Target, a RidA family protein from an unclassified Pseudomonas: MILPAGSTRARANDLEGDTASQTRETLRNIESLLAQAGTDKARILSATIYLRDIATDFAAMNGVCDEWLPLGSAPARATVQATLCDPRMRVEISVIAAANA

Starting antibody Fv: VH: QVQLVQSGAEVKKPGASVKVSCKASGYTSTDYYDSWVRQAPGQGIEWMGWIGASDGVTNYAQKVQGRVTMTTDRSTSTAYMDLRSLRSDDTAVYYCARLYLYSSDSSSDLPGKYVWGQGTTVTVSS VL: DVVMTQSPLSLPVTLGQPASISCRSSQSVQLSPGYTYLNWFQQRPGQSPRRLIYKASNRASGVPDRFSGSGSGTDFTLKISRVEAEDVGFYYCMQSLHSPYTFGGGTKVEIK

Modelled complex:
């Protein structure tokens, strides 16, 4: 049985934070949006991570994400470089999550 | 304590270029943005743009787009602002202002700190 | 460009008394609740500016608690609860949400 999937996209609002701080805020915002949609981070099927500059920011972003989803629960993940809507934004994350039955 | 020290005053003719440097003394991190602003005599403060030290990403004000280049040398904690095709209305005091980015894991007392240089007077006259 | 309007332009104060500086922006400088990119800077005579307040109401590190910021959207206030001699100088508001970032015209605080 294939359940409907929902897409959730978030970013940080604290533009004076470094990449790790922005990633933490972004993931907290994703948790909040998933909860509003009646699901949670354990139901994430895939994630797309948008970095302003992969070479500079990948390690910090990746370390935060690994702490957030412990071993054995990581979804399919793609990380791409992108121009974000404010040049101080370092990370934006989009996830697709299964709806709860 | 960190201080930003800028290069000395410059007198230039119209059409020339000027390059102003801004160097931190004391403890520094590499995770900061350097903004450049200027204040013409009898005028308000005008923001010109910024550069991220860790990645070299720039954001220029439209009024100076095409005439300004901002660069950074992370090894010396030095930022540079190069303004080309100078006009008499570029006469101003130029400031660098450094914002050290917030980190939840930092033990430094610099995160979130906004530090200004002493200013560099650039005079453009024929 | 976002226009930042400060008042008063000159503020003579008595030592030990409160002072209040107003700043109005021509459009909202709020990104989201709790994230309003309005800054206050102090420039003492002969010194470089320093940031007093960020995100409308947060005191920067090392700034005395007699300084406070308030406001949201387009209307902002810097208050000094009890003016000291070292508070003489220029005060600027600055928005850092919309490029180009813009400053108010400044308020000169002086002891009368």
């Amino acid at each position: 049985m294939i359940l409907p999937a929902g897409s959730t996209r978030a970013r940080a609002n604290d533009l004076e934070g470094d990449t790790a701080s922005q990633t933490r805020e972004t993931l907290r915002n994703i948790e909040s949006l998933l909860a509003q949609a009646g699901t949670d981070k354990a139901r994430i099927l895939s994630a797309t991570i948008y970095l302003r500059d992969i070479a500079t920011d990948f390690a910090a972003m990746n370390g935060v994400c690994d702490e957030w989803l412990p071993l054995g629960s990581a979804p399919a993940r793609a990380t791409v470089q992108a121009t974000l809507c404010d040049p101080r934004m370092r990370v934006e994350i989009s996830v697709i999550a299964a709806a709860n039955a | 304590q960190v201080q930003l020290v800028q290069s000395g005053a410059e007198v230039k003719k119209p059409g020339a270029s000027v390059k102003v440097s801004c160097k931190a003394s004391g403890y520094t991190s590499t995770d900061y943005y350097d903004s450049w602003v200027r204040q013409a005599p009898g005028q308000g403060i005008e923001w010109m743009g910024w550069i991220g030290a860790s990645d070299g990403v720039t954001n220029y004000a439209q009024k100076v787009q095409g005439r300004v280049t901002m660069t950074t040398d992370r090894s010396t904690s030095t930022a540079y602002m190069d303004l080309r095709s100078l006009r008499s209305d570029d006469t101003a005091v130029y400031y660098c202002a450094r914002l050290y980015l917030y980190s939840s894991d930092s033990s430094s007392d610099l995160p979130g700190k906004y530090v200004w240089g002493q200013g560099t007077t650039v005079t453009v006259s024929s | 460009d976002v226009v930042m309007t400060q008042s008063p332009l000159s503020l003579p104060v008595t030592l030990g008394q409160p002072a209040s500086i107003s700043c109005r922006s021509s459009q909202s400088v709020q990104l989201s609740p709790g994230y309003t990119y309005l800054n206050w800077f102090q420039q003492r005579p002969g010194q470089s500016p320093r940031r007093l307040i960020y995100k409308a109401s947060n005191r920067a590190s090392g700034v005395p608690d007699r300084f406070s910021g308030s406001g949201s959207g387009t209307d902002f206030t810097l208050k000094i609860s009890r003016v000291e001699a070292e508070d003489v100088g220029f005060y600027y508001c600055m928005q850092s949400l919309h490029s180009p970032y813009t400053f108010g015209g400044g308020t000169k605080v002086e002891i009368k």

The site is mostly loops and highly charged. The target's N13–D18 loop, rich in acids, meets CDR-H3 and the light chain, with helical S21, R24 and E25 nearby. Target R52, P87, R88 and R90 face CDR-H1 and CDR-H2, and R88 also meets CDR-L3. Numbering is sequential along each chain. All structures and binding effects here are computed, not measured, and may be mistaken.

Summary for heavy-chain S103->R: a large predicted setback. This CDR-H3 serine hydrogen bonds to target D18. Arginine might seem a natural partner for an aspartate, but the mutant yields no reliable complex. My guess is that it is too long for a spot serine already reaches.

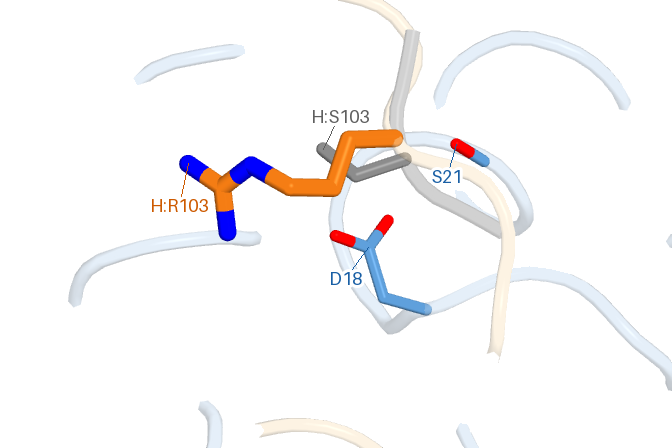
Heavy-chain S103->R near target D18 and S21, with the old side chain gray, the new one orange and target residues blue. Only one of the repeated predictions is pictured each time, with dashes for its possible hydrogen bonds; the description keeps to bonds found in a majority of the models.

The thing to know about heavy-chain D31->R with W50->E is that the pair is predicted to weaken the interaction greatly. In CDR-H1, position 31 trades a salt bridge with target R90 for one with target D18, removing a close approach between two acids. In CDR-H2, though, tryptophan lies against target P87 and R88, which glutamate hardly reaches. Losing that broad surface is a plausible cost, but the two mutations cannot be judged separately.

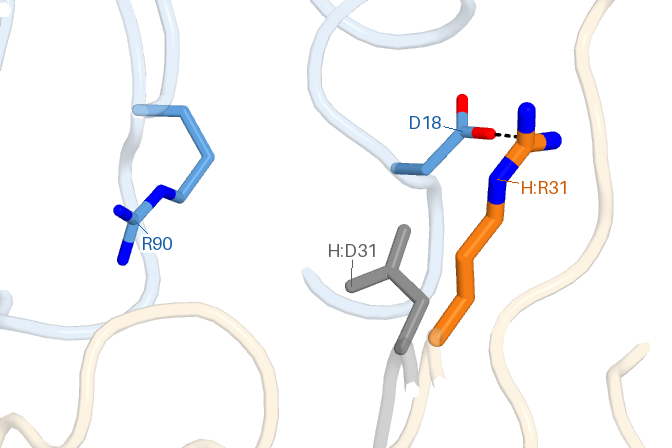
Heavy-chain D31->R with target D18 and R90.

Consider heavy-chain D55->W with light-chain Y101->F. Relative to the current lead, predicted affinity is sharply lowered. The CDR-H2 aspartate forms a salt bridge with target R52, while the CDR-L3 tyrosine rests against target R88 and hydrogen bonds to it. Neither replacement can keep the original polar interaction, and with no dependable model of the complex, either could be responsible.

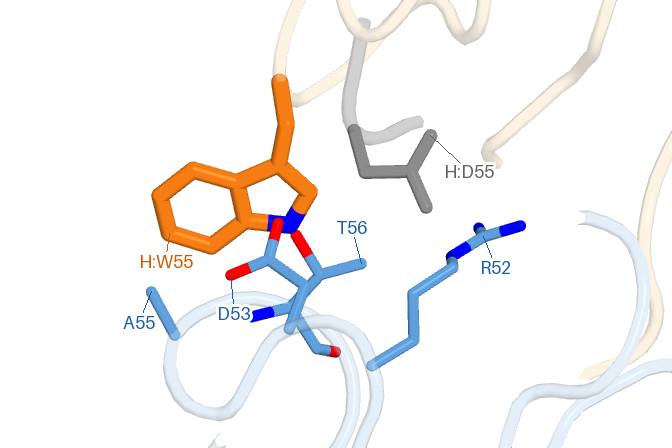
Heavy-chain D55->W overlaid on the earlier pose, with target R52, D53, A55 and T56.

Following light-chain S32->I, the target is expected to be bound far worse than by the current lead. This CDR-L1 serine hydrogen bonds to target N13. Isoleucine brings branched bulk and no hydroxyl, which may be why no convincing binding arrangement emerges.

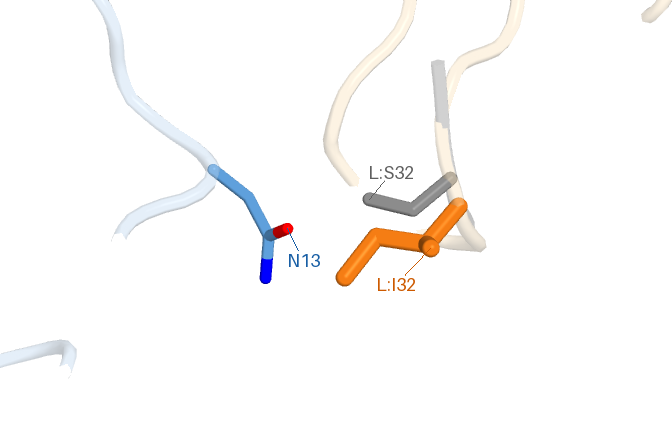
Light-chain S32->I beside target N13.

For this binder, heavy-chain Y102->H helps predicted binding. The CDR-H3 tyrosine makes its hydrogen bonds through its backbone, to the backbone of target E16 and D18 and to target S21. Histidine keeps the backbone pairing, hydrogen bonds to target D14 and S21, and sits against target G17. A smaller ring that can both donate and accept seems to suit this polar loop. Nearby, heavy-chain L101 gains contact with target G17, although heavy-chain S103 loses its bond to target D18. This mutant becomes the current lead.

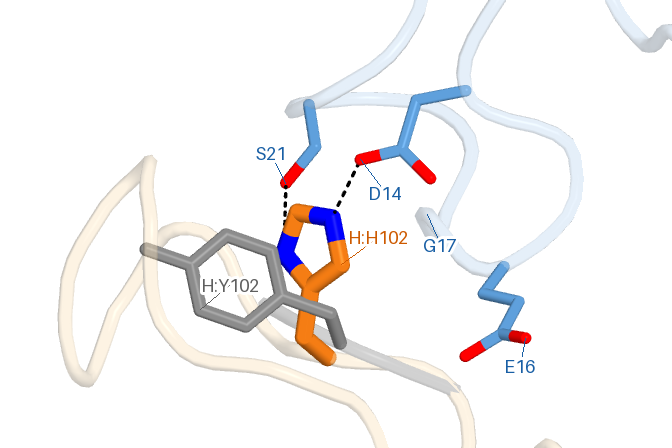
Heavy-chain Y102->H among target D14, E16, G17 and S21.

Regarding the target, the mutant combining heavy-chain H102->K and light-chain Y35->D is predicted to be a far worse binder than the current lead. The antibody shifts position. Lysine still touches target G17 and gains a backbone hydrogen bond to target R90, but the pairing with target E16 and D18 and the bonds to D14 and S21 are gone. In CDR-L1, tyrosine lies against target N13 and D14 and, in the current lead, hydrogen bonds to target E25. Aspartate gains a backbone bond to N13 but loses E25 and puts a negative charge beside D14. Both mutations could contribute.

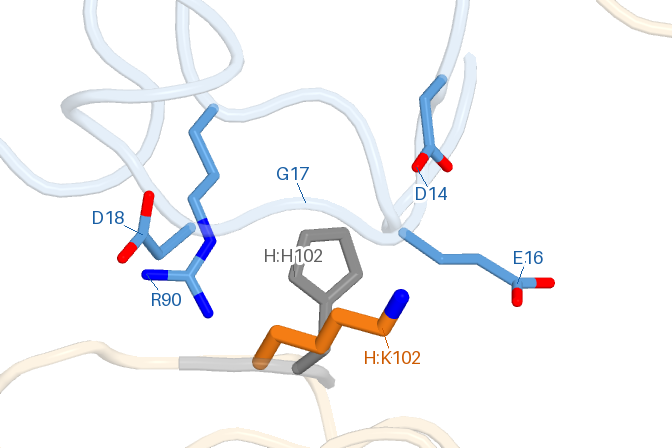
Heavy-chain H102->K with target D14, E16, G17, D18 and R90, the old binder overlaid on the new pose.

Summary for heavy-chain D55->F: a major setback in the prediction. Phenylalanine removes the charge that pairs with target R52, and no trustworthy complex results, even though it would also end the repulsion from target D53. A bulky aromatic appears to be unwelcome among these charged residues, which fits the earlier tryptophan mutant too.

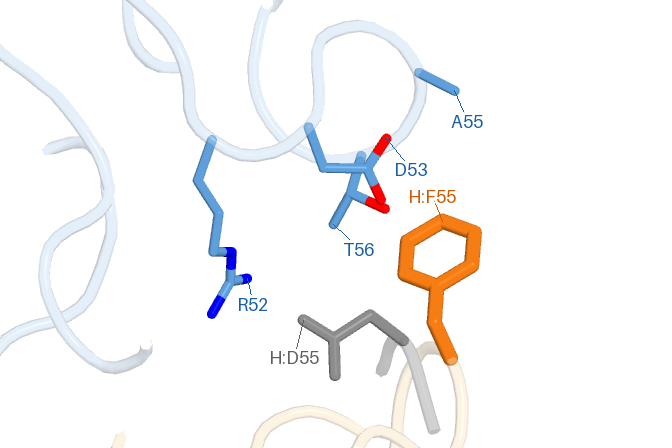
Heavy-chain D55->F overlaid on the earlier pose, with target R52, D53, A55 and T56.

The thing to know about heavy-chain H102->N is that it leaves the predicted interaction about as strong as before. Asparagine keeps the hydrogen bond to target D14 and the backbone pairing with target E16 and D18, while giving up the S21 and G17 contacts. That suggests a compact polar side chain is enough and the ring is optional. The current lead keeps histidine.

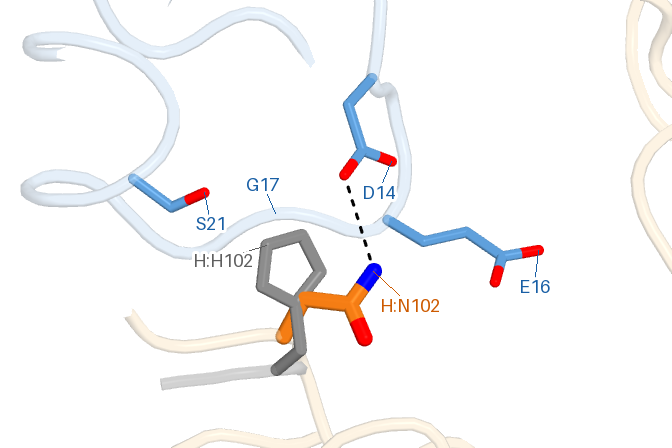
Heavy-chain H102->N among target D14, E16, G17 and S21.

Consider heavy-chain L101->Y with light-chain Y101->L. Modelled affinity falls far below that of the current lead. The new CDR-H3 tyrosine keeps leucine's contacts with target E16, G17 and D18, reaches target R90 and hydrogen bonds to the backbone of target R88. The new light-chain leucine, however, makes no lasting contact, where tyrosine both lies against R88 and hydrogen bonds to it. I suspect that loss outweighs the additions, though this pair cannot prove it.

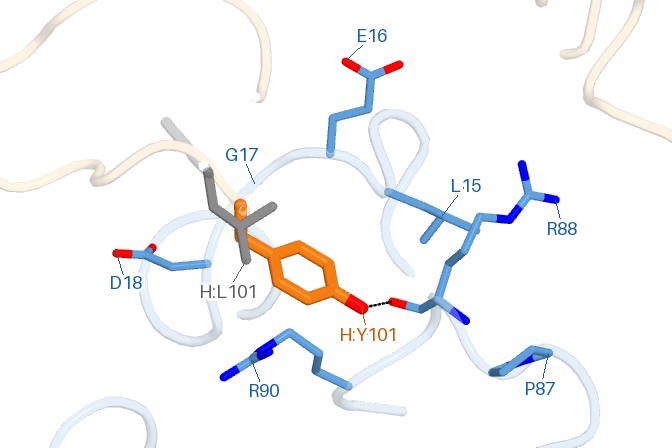
Heavy-chain L101->Y with target E16, G17, D18, R88 and R90.

Following light-chain S32->H, the target is predicted to be bound much less well than by the current lead. Histidine could in principle replace serine's hydrogen bond to target N13, yet the mutant has no well-defined placement on the target. Since both a polar and a nonpolar larger residue fare badly, size may be the constraint.

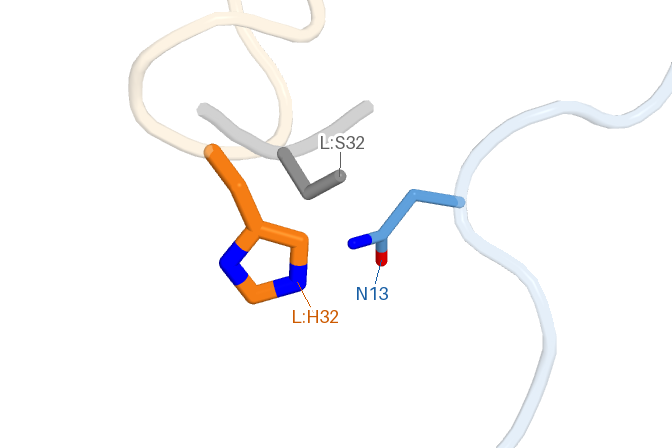
Light-chain S32->H beside target N13.

For this binder, heavy-chain S104->A hinders predicted binding. In the current lead, this CDR-H3 serine rests on target A20, whereas alanine only grazes target S21 and R24. The contacts explain little, but removing the hydroxyl may leave the loop less well matched to this polar helix surface.

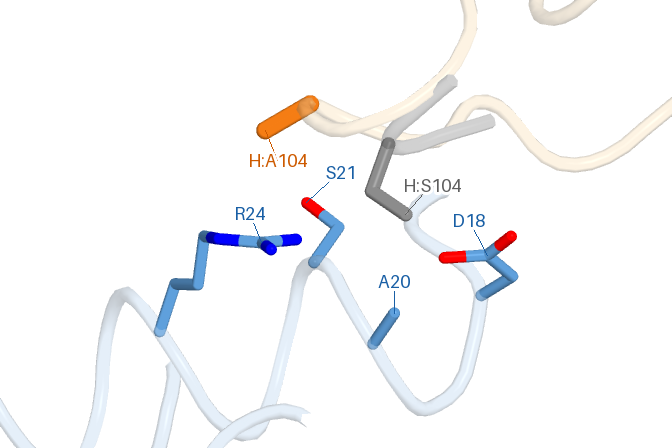
Heavy-chain S104->A near target D18, A20, S21 and R24.

Regarding the target, the mutant carrying heavy-chain Y33->R and S104->E is a better predicted binder than the current lead. In CDR-H1, arginine keeps tyrosine's contact with target R88 and adds a hydrogen bond to the backbone of target L15, despite sitting near the positive target R90. Glutamate leaves target A20 to lie along target R24 and form a salt bridge with it. Both long side chains thus find polar partners, though their shares of the gain are unknown. Meanwhile, heavy-chain D55 loses its salt bridge to target R52, and heavy-chain H102 its bond to target D14. This mutant takes over as the current lead.

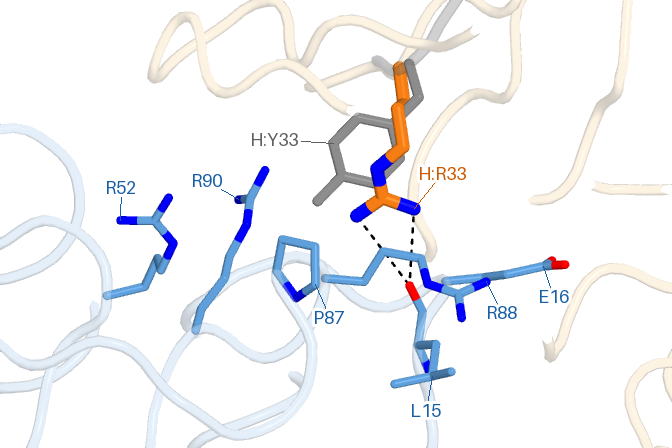
Heavy-chain Y33->R with target L15, E16, R52, P87, R88 and R90.

Summary for heavy-chain R33->I: a steep loss in predicted binding. Isoleucine still touches target R88 but cannot hydrogen bond to the backbone of target L15. The salt bridge from heavy-chain E104 to target R24 also disappears, while heavy-chain D55 regains target R52. Arginine evidently matters in this background, perhaps by holding the interface in the arrangement that E104 needs.

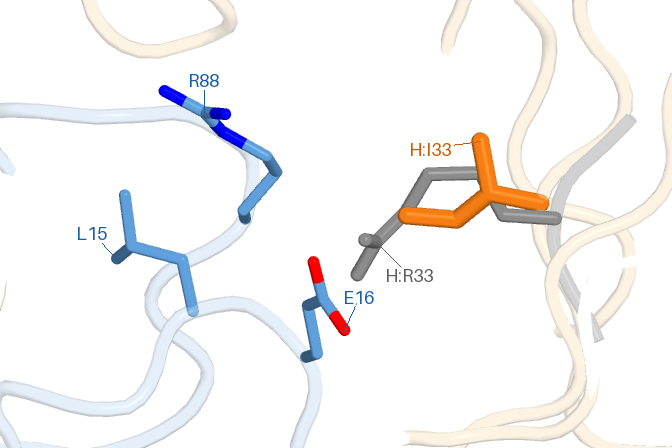
Heavy-chain R33->I with target L15, E16 and R88.

The thing to know about light-chain L31->F with Y35->L is that together they are expected to weaken the interaction severely. In CDR-L1, leucine fits against target N13 and L15, and tyrosine covers target N13 and D14 while hydrogen bonding to target E25. The mutant has no credible bound structure, so added bulk at 31 and the lost ring and hydroxyl at 35 are only candidate explanations.

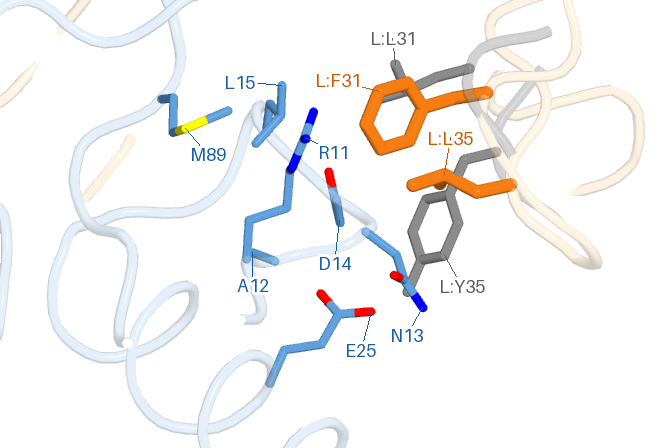
Light-chain L31->F and Y35->L near target N13, D14, L15 and E25.

Consider light-chain Y101->W. Relative to the current lead, computed affinity drops a long way, and the complex cannot be modelled with confidence. Tryptophan is aromatic and can donate a hydrogen bond, but it is wider and lacks tyrosine's hydroxyl. That hydroxyl may be important for holding target R88, which would also fit the paired mutants with phenylalanine and leucine here.

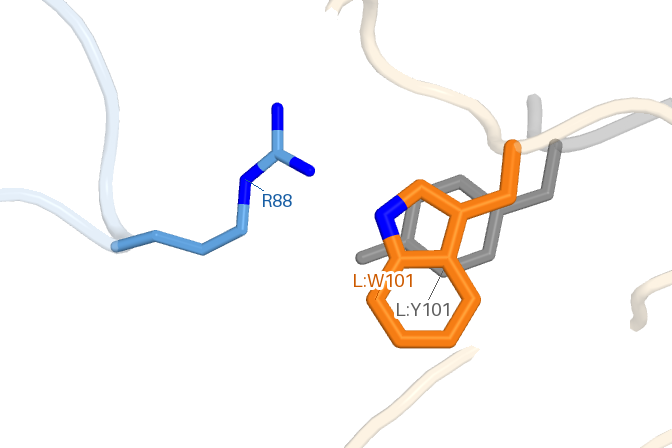
Light-chain Y101->W overlaid on the earlier pose, with target R88.

Following heavy-chain R33->E, the target is expected to be bound far more weakly than by the current lead. An acid looks attractive near target R88 and R90, but no reliable complex appears. Glutamate cannot donate arginine's hydrogen bond to the backbone of target L15, and it may be repelled by target E16. As with isoleucine, losing the long donor seems costly.

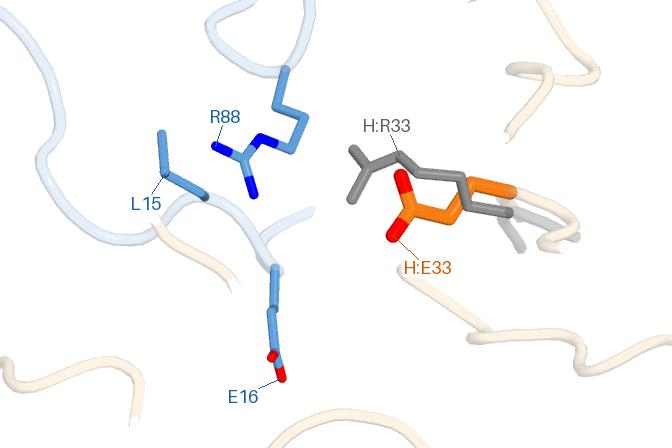
Heavy-chain R33->E overlaid on the earlier pose, with target L15, E16 and R88.

The best design overall carries heavy-chain Y33->R, Y102->H and S104->E, with the light chain unchanged. It is predicted to bind far better than the starting antibody, with moderate confidence in the modelled interface.

Final sequence: VH: QVQLVQSGAEVKKPGASVKVSCKASGYTSTDYRDSWVRQAPGQGIEWMGWIGASDGVTNYAQKVQGRVTMTTDRSTSTAYMDLRSLRSDDTAVYYCARLYLHSEDSSSDLPGKYVWGQGTTVTVSS VL: DVVMTQSPLSLPVTLGQPASISCRSSQSVQLSPGYTYLNWFQQRPGQSPRRLIYKASNRASGVPDRFSGSGSGTDFTLKISRVEAEDVGFYYCMQSLHSPYTFGGGTKVEIK

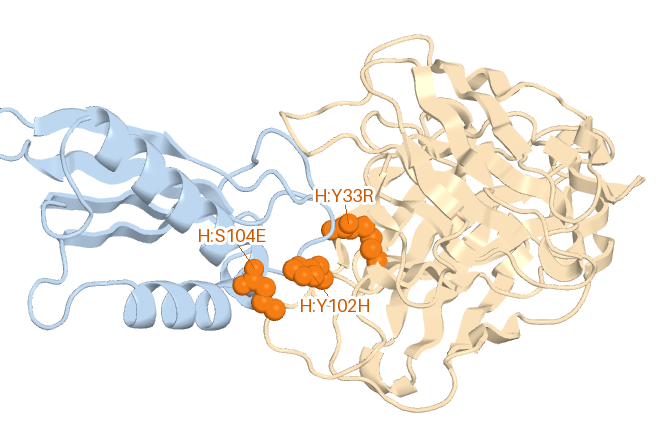
The whole final complex, with the target pale blue, the binder pale orange and side chains that differ from the start as orange spheres.

For this target, the predictions favor a binder that grips the N13–D18 loop and R88 together. On the heavy chain, that means a compact polar residue at 102, histidine or asparagine, with its backbone paired to target E16 and D18. They also favor arginine at 33, reaching the backbone of target L15, combined with glutamate at 104 facing target R24. Serine at 103 and aspartate at 55 are worth keeping, although the latter ends up against target D53 and T56 without its salt bridge. On the light chain, the preferences are a small serine at 32 for target N13 and tyrosine at 101 for target R88. The support for keeping heavy-chain D31, W50 and L101 and light-chain L31 and Y35 is weaker, because it comes only from paired mutations.

The predictions disfavor larger residues at the light-chain 32 and heavy-chain 103 serines, aromatics at heavy-chain 55, and hydrophobic swaps that remove a polar contact. They also caution against choosing a charge simply because its opposite is nearby: reach and hydrogen-bond geometry seem to matter at least as much.